Client: The target is bacterial dCTP deaminase: MILSNTSIQQALDEGRLQIEPEPLPRNPTLGESSPYGRSAVDLTLGSRLRVPRSGLAIGVDPGGGDTLATLNALYALQEIPAEGFVLEPHRLVLGVTHERVKLPLPHEIAEGVRENGWLAARVEGKSSLARFGLLVHFTAPTIHAGFEGHITLEIMNLGPSPIILRRGMAICQLILELVHGVPAGPPSRFAGQADPSGST

The starting minibinder is: DEEMKQWLYLLHQALIHHMEQRGLGARPGYNAFMDAFNAGKSARDLIEILIRIAERAIREYKGDNAEFELILNSLERLRQ

Co-folded model of the target and the binder:
Amino acid sequence: MILSNTSIQQALDEGRLQIEPEPLPRNPTLGESSPYGRSAVDLTLGSRLRVPRSGLAIGVDPGGGDTLATLNALYALQEIPAEGFVLEPHRLVLGVTHERVKLPLPHEIAEGVRENGWLAARVEGKSSLARFGLLVHFTAPTIHAGFEGHITLEIMNLGPSPIILRRGMAICQLILELVHGVPAGPPSRFAGQADPSGST
Amino acid sequence: DEEMKQWLYLLHQALIHHMEQRGLGARPGYNAFMDAFNAGKSARDLIEILIRIAERAIREYKGDNAEFELILNSLERLRQ
Repeated sequence: MILSNTSIQQALDEGRLQIEPEPLPRNPTLGESSPYGRSAVDLTLGSRLRVPRSGLAIGVDPGGGDTLATLNALYALQEIPAEGFVLEPHRLVLGVTHERVKLPLPHEIAEGVRENGWLAARVEGKSSLARFGLLVHFTAPTIHAGFEGHITLEIMNLGPSPIILRRGMAICQLILELVHGVPAGPPSRFAGQADPSGST
Repeated sequence: DEEMKQWLYLLHQALIHHMEQRGLGARPGYNAFMDAFNAGKSARDLIEILIRIAERAIREYKGDNAEFELILNSLERLRQ
């Protein structure tokens, strides 16, 4: 079951969902925009991009041994400048969300609210960006219970004109779903630390 | 050229993933593109295949088509 905006906010209050920094405002004033849709929450573009060193990055062997070394060989890590990064037509960059997301496992949720449920998420692009010619693509759009981290973004300009990417722009949306049943899996990298905020 | 085919491969991956996320049957389109790509077909042939896949996605999907329409419009510009 997909969470409504008020259920997303309740999950944040109860620690069944963590998004840091928290998307605000929850209750916008007249004329103010909010990251909360009716059943989703917007996430924003972080401060850095991986920009292809030359051409386009395809043909990477997904079974290859050193994925990070391959990534660094194909892309240069770059700060988004104050004036924004100009993404030309038919170009791709990689980014990450500004927000860090955690979907706690059941045992990481306080006992008083654990019965309210634990979550998975889906990451979706935004139709408003598509109308400007920007396609945001996700290789792993399903975010499982127990996930903790930033969301990786593949950002493509499919339009006819350059598009300016700015840190903090709304870039994708998160849709939260109740998980039926107790998810099984290995302990987090902070295994044995029963800290509900986990990864800090 | 080879750079164009690399771009079309990336666009194919994006199109298929967006179809799968929306519960659309993507396997026939995936197979058609990959068979042509691996056979060394021209960029024009690959563009035509992708256009057909995108058009099917727009016909079948009952939600917001903005991302499929963006993909289709980009392909139509590349064909010209």

Consultant: All structures and binding effects discussed here are computed predictions, not measurements.

Client: Would the binder bind better or worse after Gln13Arg + Ser74Tyr?

Consultant: Better, the predictions say, so this variant becomes the working design. On binder helix 4, Ser74 rests against target Leu158. Tyrosine keeps that contact and reaches target His90, lying against it and forming a hydrogen bond. Position 13, on helix 1, only grazes target His137 before and after. Tyrosine looks the likelier contributor, but the paired swaps leave the credit unsettled.

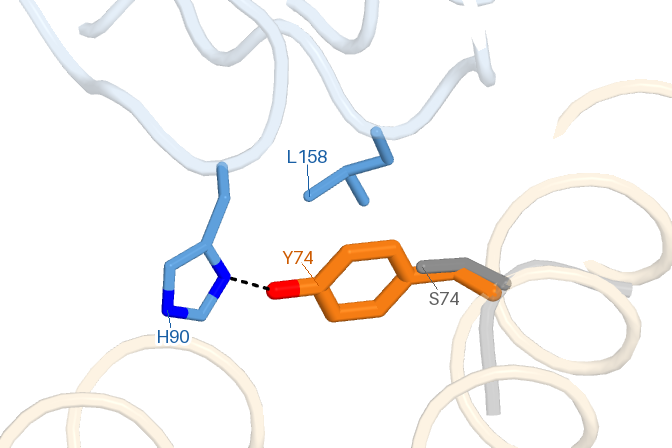
Ser74Tyr beside target His90 and Leu158, with the old side chain gray, the new one orange and target residues blue. In every panel, a dashed line is a polar contact in that particular model; the description keeps to bonds found in a majority of the models.

Client: True or false: Arg13Lys weakens binding.

Consultant: False; predicted binding hardly shifts, and Arg13 stays. Both side chains are long and positively charged, and both merely brush target His137, so there is probably little to choose between them.

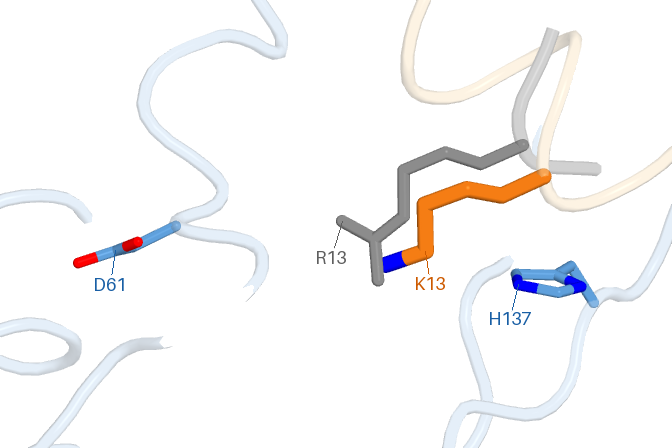
Arg13Lys with target Asp61 and His137.

Client: What's the binding outcome of Arg77Tyr?

Consultant: A large predicted reduction, so Arg77 stays. From helix 4, arginine hydrogen-bonds to the backbone of target Leu158. Tyrosine gives that up and leans on target His90, while binder Glu3, Met4 and Trp7 lose contacts with target Leu56 or His90. A rigid ring seems a poor substitute for a flexible donor that can reach the backbone.

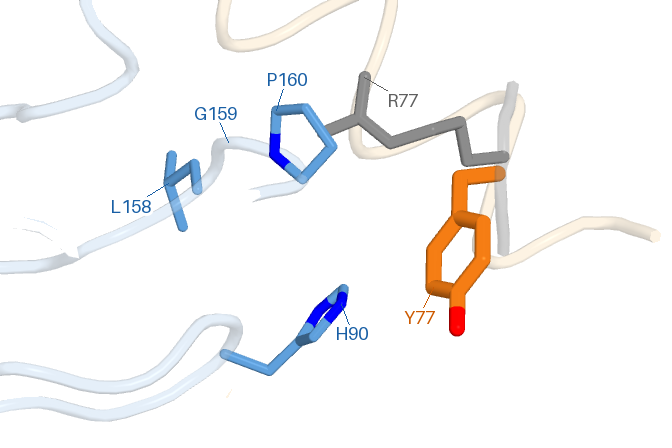
Arg77Tyr with target His90, Leu158, Gly159 and Pro160.

Client: What's the effect of His18Lys on binding?

Consultant: Positive, as modelled. Histidine at this helix 1 position sits against target Leu135. Lysine preserves that contact and adds a hydrogen bond to the backbone of target Val136, while binder His17 gains one to target His137. Lysine's carbon stem plausibly suits the leucine while carrying its amine to the backbone. The working design now holds Arg13, Lys18 and Tyr74.

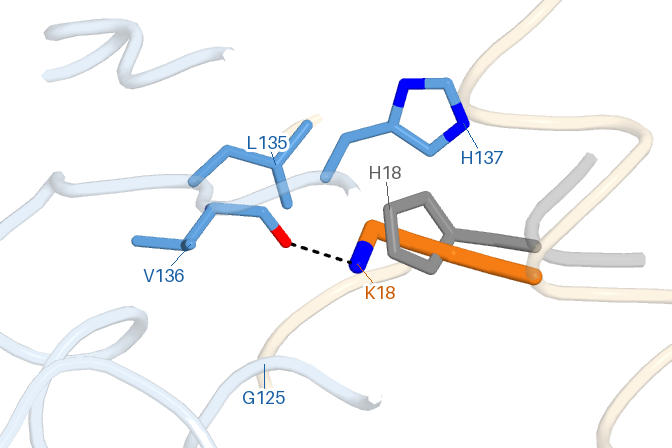
His18Lys with target Leu135, Val136 and His137.

Client: What does Trp7Ser + Asp64Tyr do to affinity?

Consultant: It lowers predicted affinity sharply, and neither swap is kept. Trp7, on helix 1, spreads across target Leu56, Ala57, His90, Arg91 and Leu92, whereas little serine scarcely reaches Leu56. Asp64, in a binder loop, has a salt bridge to target Arg131 that neutral tyrosine cannot make. Either loss could be costly, and this variant doesn't separate them.

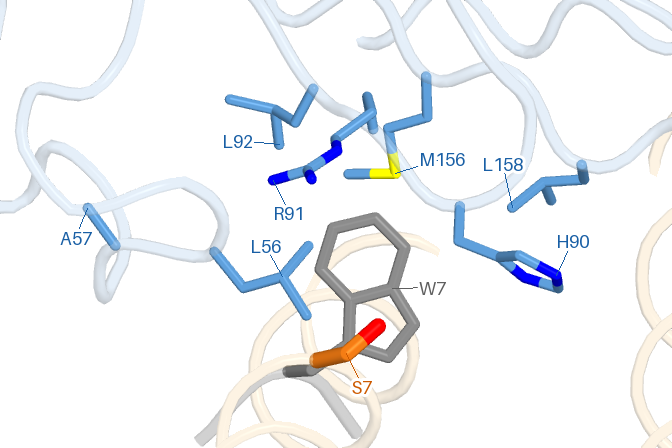
Trp7Ser with target Leu56, Ala57, His90, Arg91 and Leu92.

Client: Would binding be better or worse after Leu11Tyr + Arg77Leu?

Consultant: Far worse, by prediction, so both are dropped. On helix 1, Tyr11 meets target Leu158 more fully than leucine does. But Leu77 has no side-chain donor for that residue's backbone and only skims target His90. Losing the same hydrogen bond as in Arg77Tyr points toward position 77, though Tyr11 may share the blame.

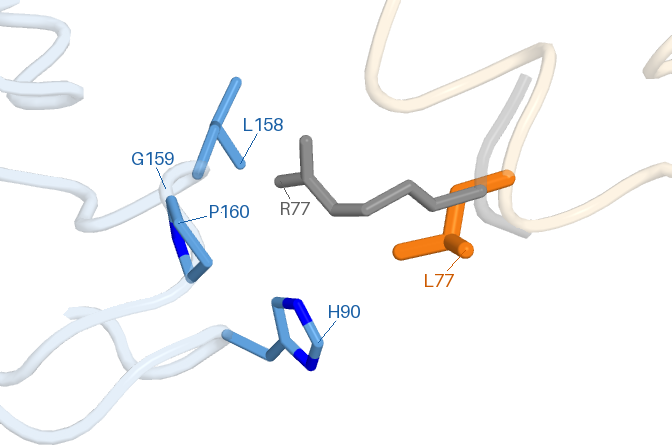
Arg77Leu with target His90, Leu158, Gly159 and Pro160.

Client: True or false: Leu70Ile makes this a weaker binder.

Consultant: True, it is predicted to be weaker, and Leu70 stays. This helix 4 leucine nestles among target Ala130, Gly133, Leu134, Leu135 and Leu158. Isoleucine retains only Gly133 and Leu158. It is equally large but branches closer to the backbone, which suggests that shape matters here beyond hydrophobicity.

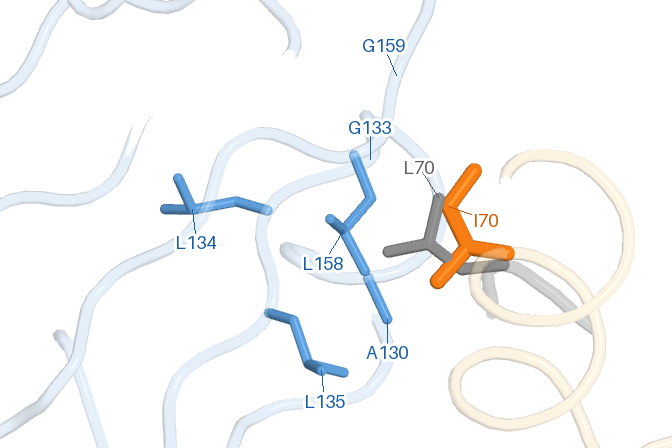
Leu70Ile with target Ala130, Gly133, Leu134, Leu135 and Leu158.

Client: What's the binding outcome of Gln21Arg?

Consultant: No meaningful shift is predicted, so Gln21 remains. On helix 1, it makes backbone-mediated hydrogen bonds with target Arg122 and Val123. Arginine exchanges these for glancing contact with the same residues and with target Glu124 and Phe138. Those bonds appear dispensable, perhaps because water can satisfy the same groups.

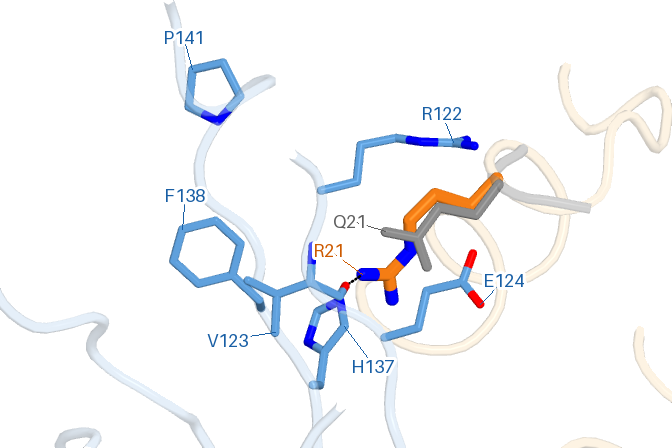
Gln21Arg with target Arg122, Val123, Glu124 and Phe138.

Client: What's the effect of Leu70Phe on binding?

Consultant: Negative, and strongly so in the predictions. Phenylalanine still touches target Gly133 and Leu158 but loses leucine's contacts with Ala130, Leu134 and Leu135. Binder Glu3, Met4 and Trp7 also change contacts, so the broad ring may fit poorly enough to shift the binder. The working design keeps leucine.

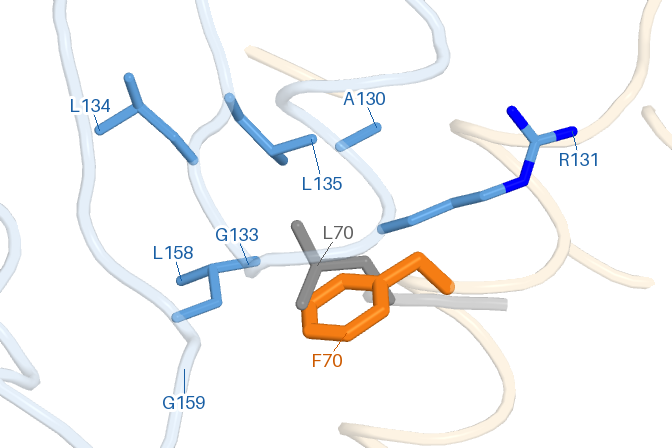
Leu70Phe with target Ala130, Gly133, Leu134, Leu135 and Leu158.

Client: What does Ala66Ile + Glu67Asp do to affinity?

Consultant: It greatly lowers computed affinity, and neither helix 4 swap carries forward. Ala66 lies against target Ser127 and Arg131; the bulkier isoleucine meets Ser127 and Ala130. Glu67 touches target Gly125, Ala130 and Leu135; the shorter aspartate keeps only Leu135 and puts its negative charge near target Glu124. Repulsion, crowding or both could be responsible.

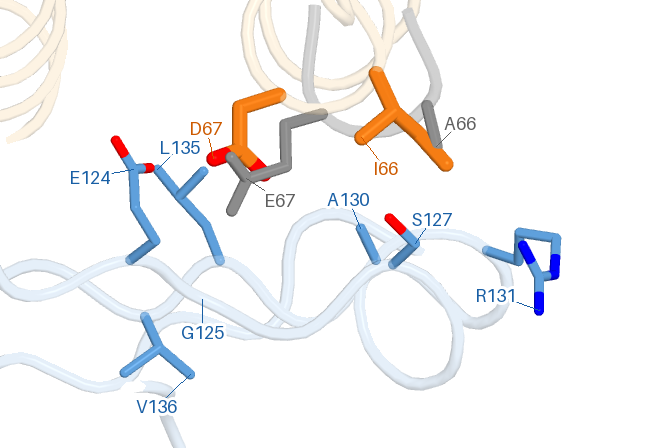
Ala66Ile + Glu67Asp with target Glu124, Ser127, Ala130, Arg131 and Leu135.

Client: Would the binder bind better or worse after Leu10Val?

Consultant: Neither; binding is expected to be similar, and Leu10 stays. This helix 1 leucine rests on target Gly59, while the smaller valine makes only faint contact with target Leu92, Glu154 and Met156. The glycine contact apparently contributes little.

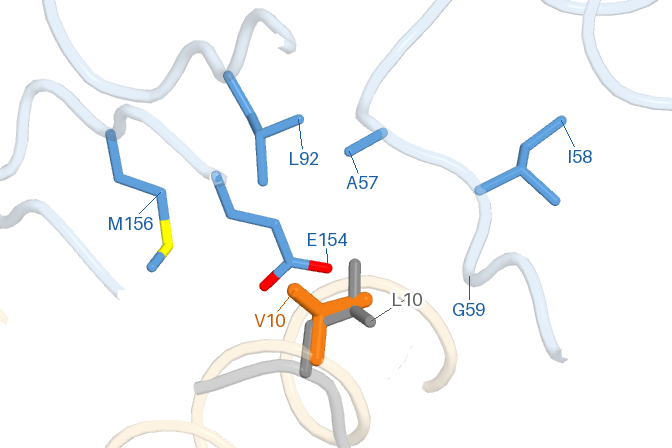
Leu10Val with target Gly59, Leu92, Glu154 and Met156.

Client: True or false: Lys18Phe + Gln21Leu weakens binding.

Consultant: True, modelled binding weakens, so the pair is set aside. Phe18 lies against target Leu135 and His137 but cannot make lysine's hydrogen bond to Val136. Leu21 trades the bonds to target Arg122 and Val123 for nonpolar contact with Pro141. Since Gln21Arg sheds those bonds without evident cost, position 18 is the stronger suspect, though it isn't isolated here.

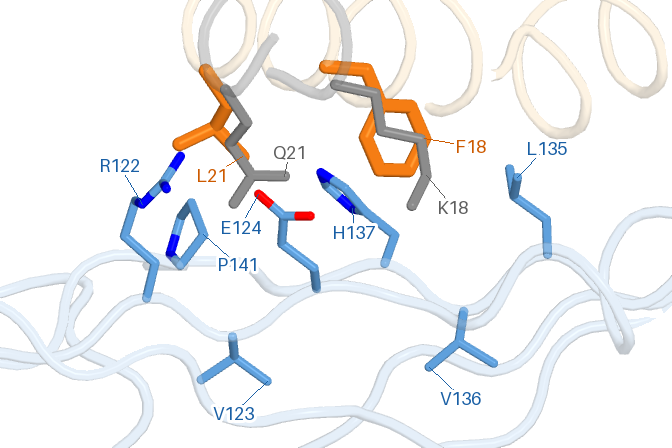
Lys18Phe + Gln21Leu with target Arg122, Val123, Leu135, Val136, His137 and Pro141.

Client: What's the binding outcome of Leu11Ile?

Consultant: No meaningful change in predicted binding, and Leu11 remains. Leucine just brushes target Leu135 and Leu158, while isoleucine settles more closely against Leu158. This peripheral position seems to accept either hydrophobic shape.

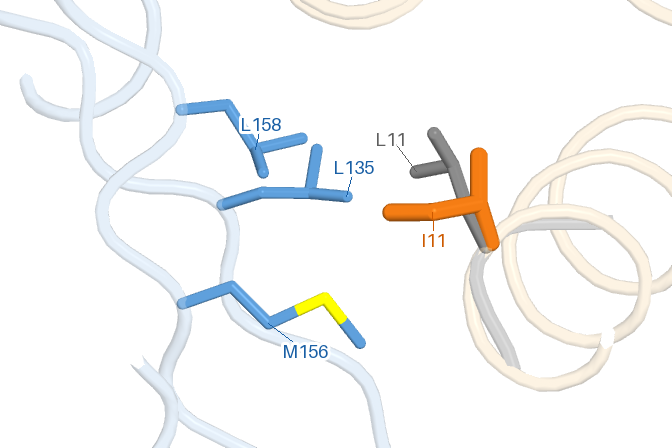
Leu11Ile with target Leu135, Met156 and Leu158.

Client: What's the effect of Lys18Phe + Tyr74Phe?

Consultant: Negative, with a large predicted loss, so neither is adopted. Phe18 still touches target Leu135, and Phe74 still touches target His90 and Leu158, but the hydrogen bonds to Val136 and His90 vanish. The drop exceeds that for Lys18Phe + Gln21Leu, hinting that tyrosine's hydroxyl matters in addition to its ring.

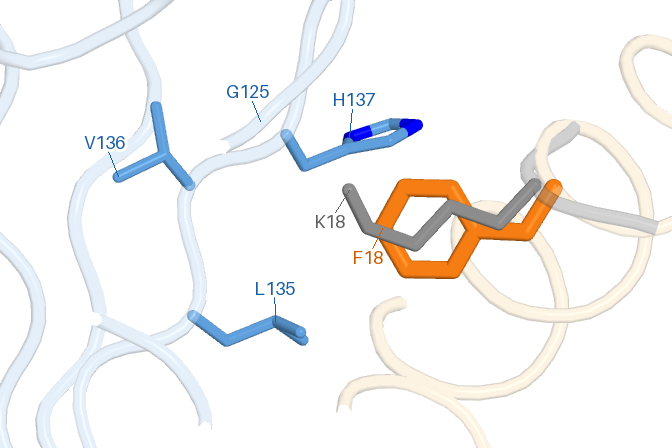
Lys18Phe with target Gly125, Leu135, Val136 and His137.

Client: What does Lys18Leu + Tyr74Asn do to affinity?

Consultant: It lowers expected affinity, leaving the working design unchanged. Leu18 loses lysine's hold on target Leu135 and Val136 and finds no stable partner. Asn74 no longer lies against target His90, yet still hydrogen-bonds to it and adds a bond to the backbone of target Leu158. Those polar contacts may cushion the loss, but the swaps' effects can't be separated.

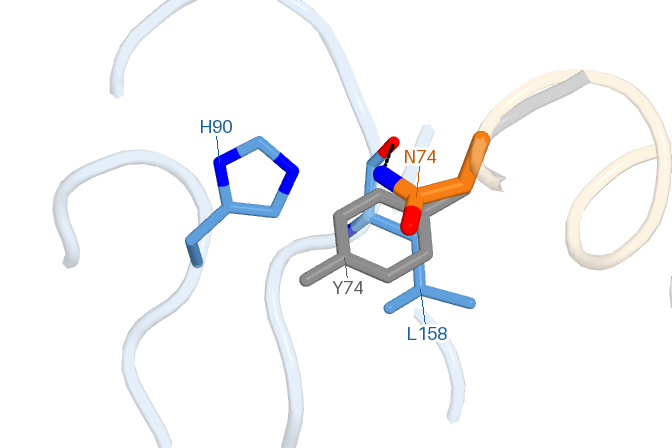
Tyr74Asn with target His90 and Leu158.

Client: Would binding be better or worse after Leu70Tyr?

Consultant: Much worse, as computed, so Leu70 stays. Like phenylalanine, tyrosine keeps target Gly133 and Leu158 but loses Ala130, Leu134 and Leu135. The hydrogen bond from binder His17 to target His137 also disappears. The site seems shaped for leucine, and adding a hydroxyl to the ring brings no rescue.

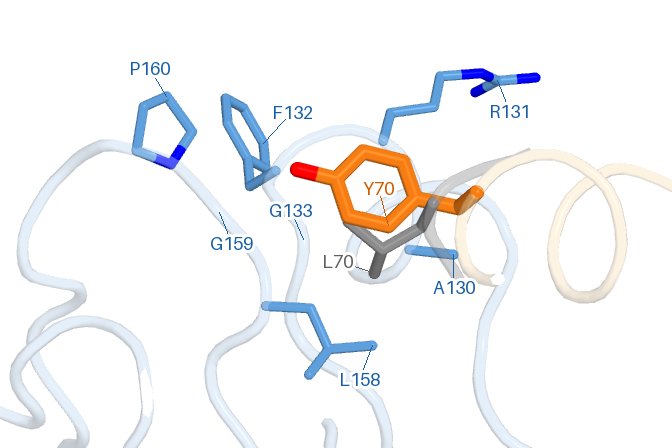
Leu70Tyr with target Ala130, Gly133 and Leu158.

Client: True or false: Leu10Met makes this a weaker binder.

Consultant: False; modelled binding holds about level, and Leu10 is retained. Methionine, also hydrophobic but more flexible, rests on target Gly59 just as leucine does. Together with the valine variant, that suggests a tolerant position.

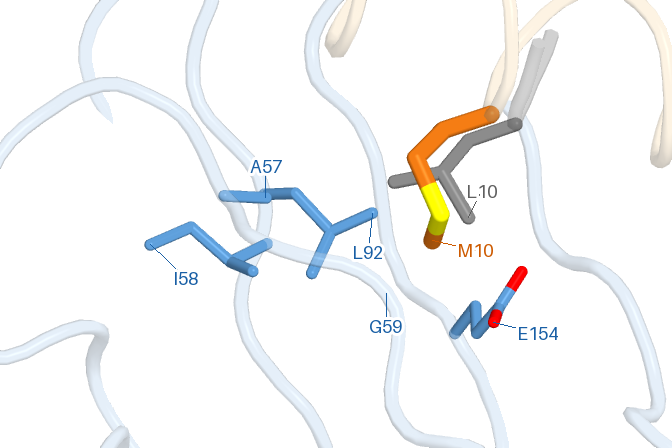
Leu10Met with target Ala57, Ile58 and Gly59.

Client: What's the binding outcome of Tyr74Val?

Consultant: A steep predicted reduction, so Tyr74 stays. Valine touches target Leu158 but neither reaches His90 nor offers it a hydrogen bond, and binder Glu3, Met4 and Trp7 lose contacts with target Leu56 or His90. This lone swap shows that position 74 matters, probably through its engagement of target His90, although valine is also a poor helix former.

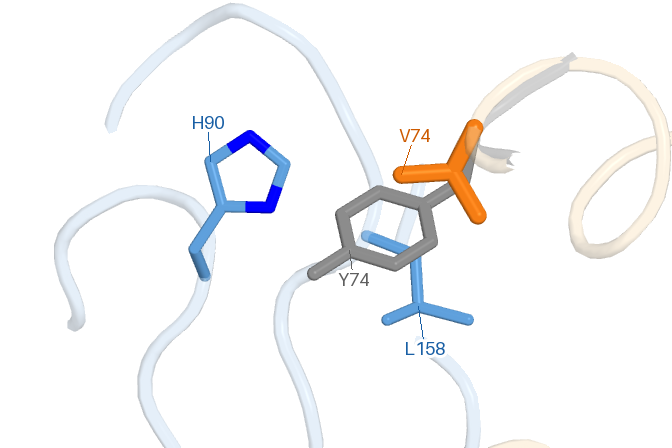
Tyr74Val with target His90 and Leu158.

Client: Which design comes out best overall?

Consultant: The one carrying Gln13Arg + His18Lys + Ser74Tyr. It is predicted to bind far better than the start, with a confidently modelled interface. Its sequence is: DEEMKQWLYLLHRALIHKMEQRGLGARPGYNAFMDAFNAGKSARDLIEILIRIAERAIREYKGDNAEFELILNYLERLRQ

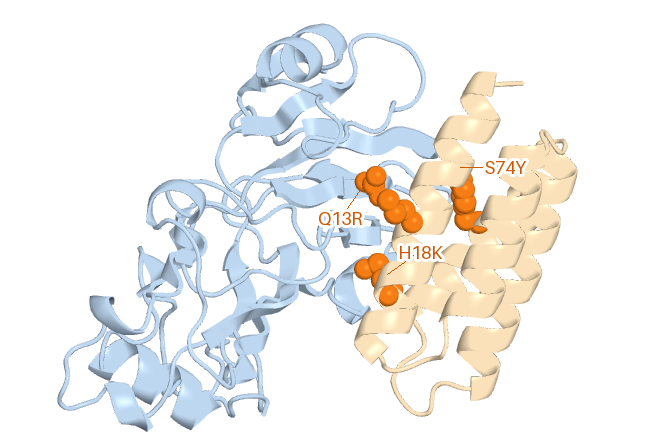
The whole final complex, with the target pale blue, the binder pale orange and the side chains from Gln13Arg + His18Lys + Ser74Tyr as orange spheres.

Client: So what does this target want from a binder?

Consultant: The predictions favor closely fitted side chains backed by well-placed hydrogen bonds. On binder helix 4, that means leucine at 70 against the target's Ala130 to Leu135 stretch, tyrosine at 74 to cover and bond with target His90, and arginine at 77 to reach the backbone of target Leu158. On helix 1, they favor lysine at 18, which lies along target Leu135 and bonds to the Val136 backbone.

A broad tryptophan at binder position 7, an acidic Asp64 facing target Arg131, a small Ala66 and a full-length Glu67 also look worth keeping, though that evidence comes from paired swaps. Binder positions 10, 11, 13 and 21 tolerate the single swaps tried.

The predictions argue against rings or early branching at 70, against giving up the hydrogen bonds at 18, 74 or 77 for nonpolar contact alone, and, more tentatively, against bringing a negative charge close to target Glu124.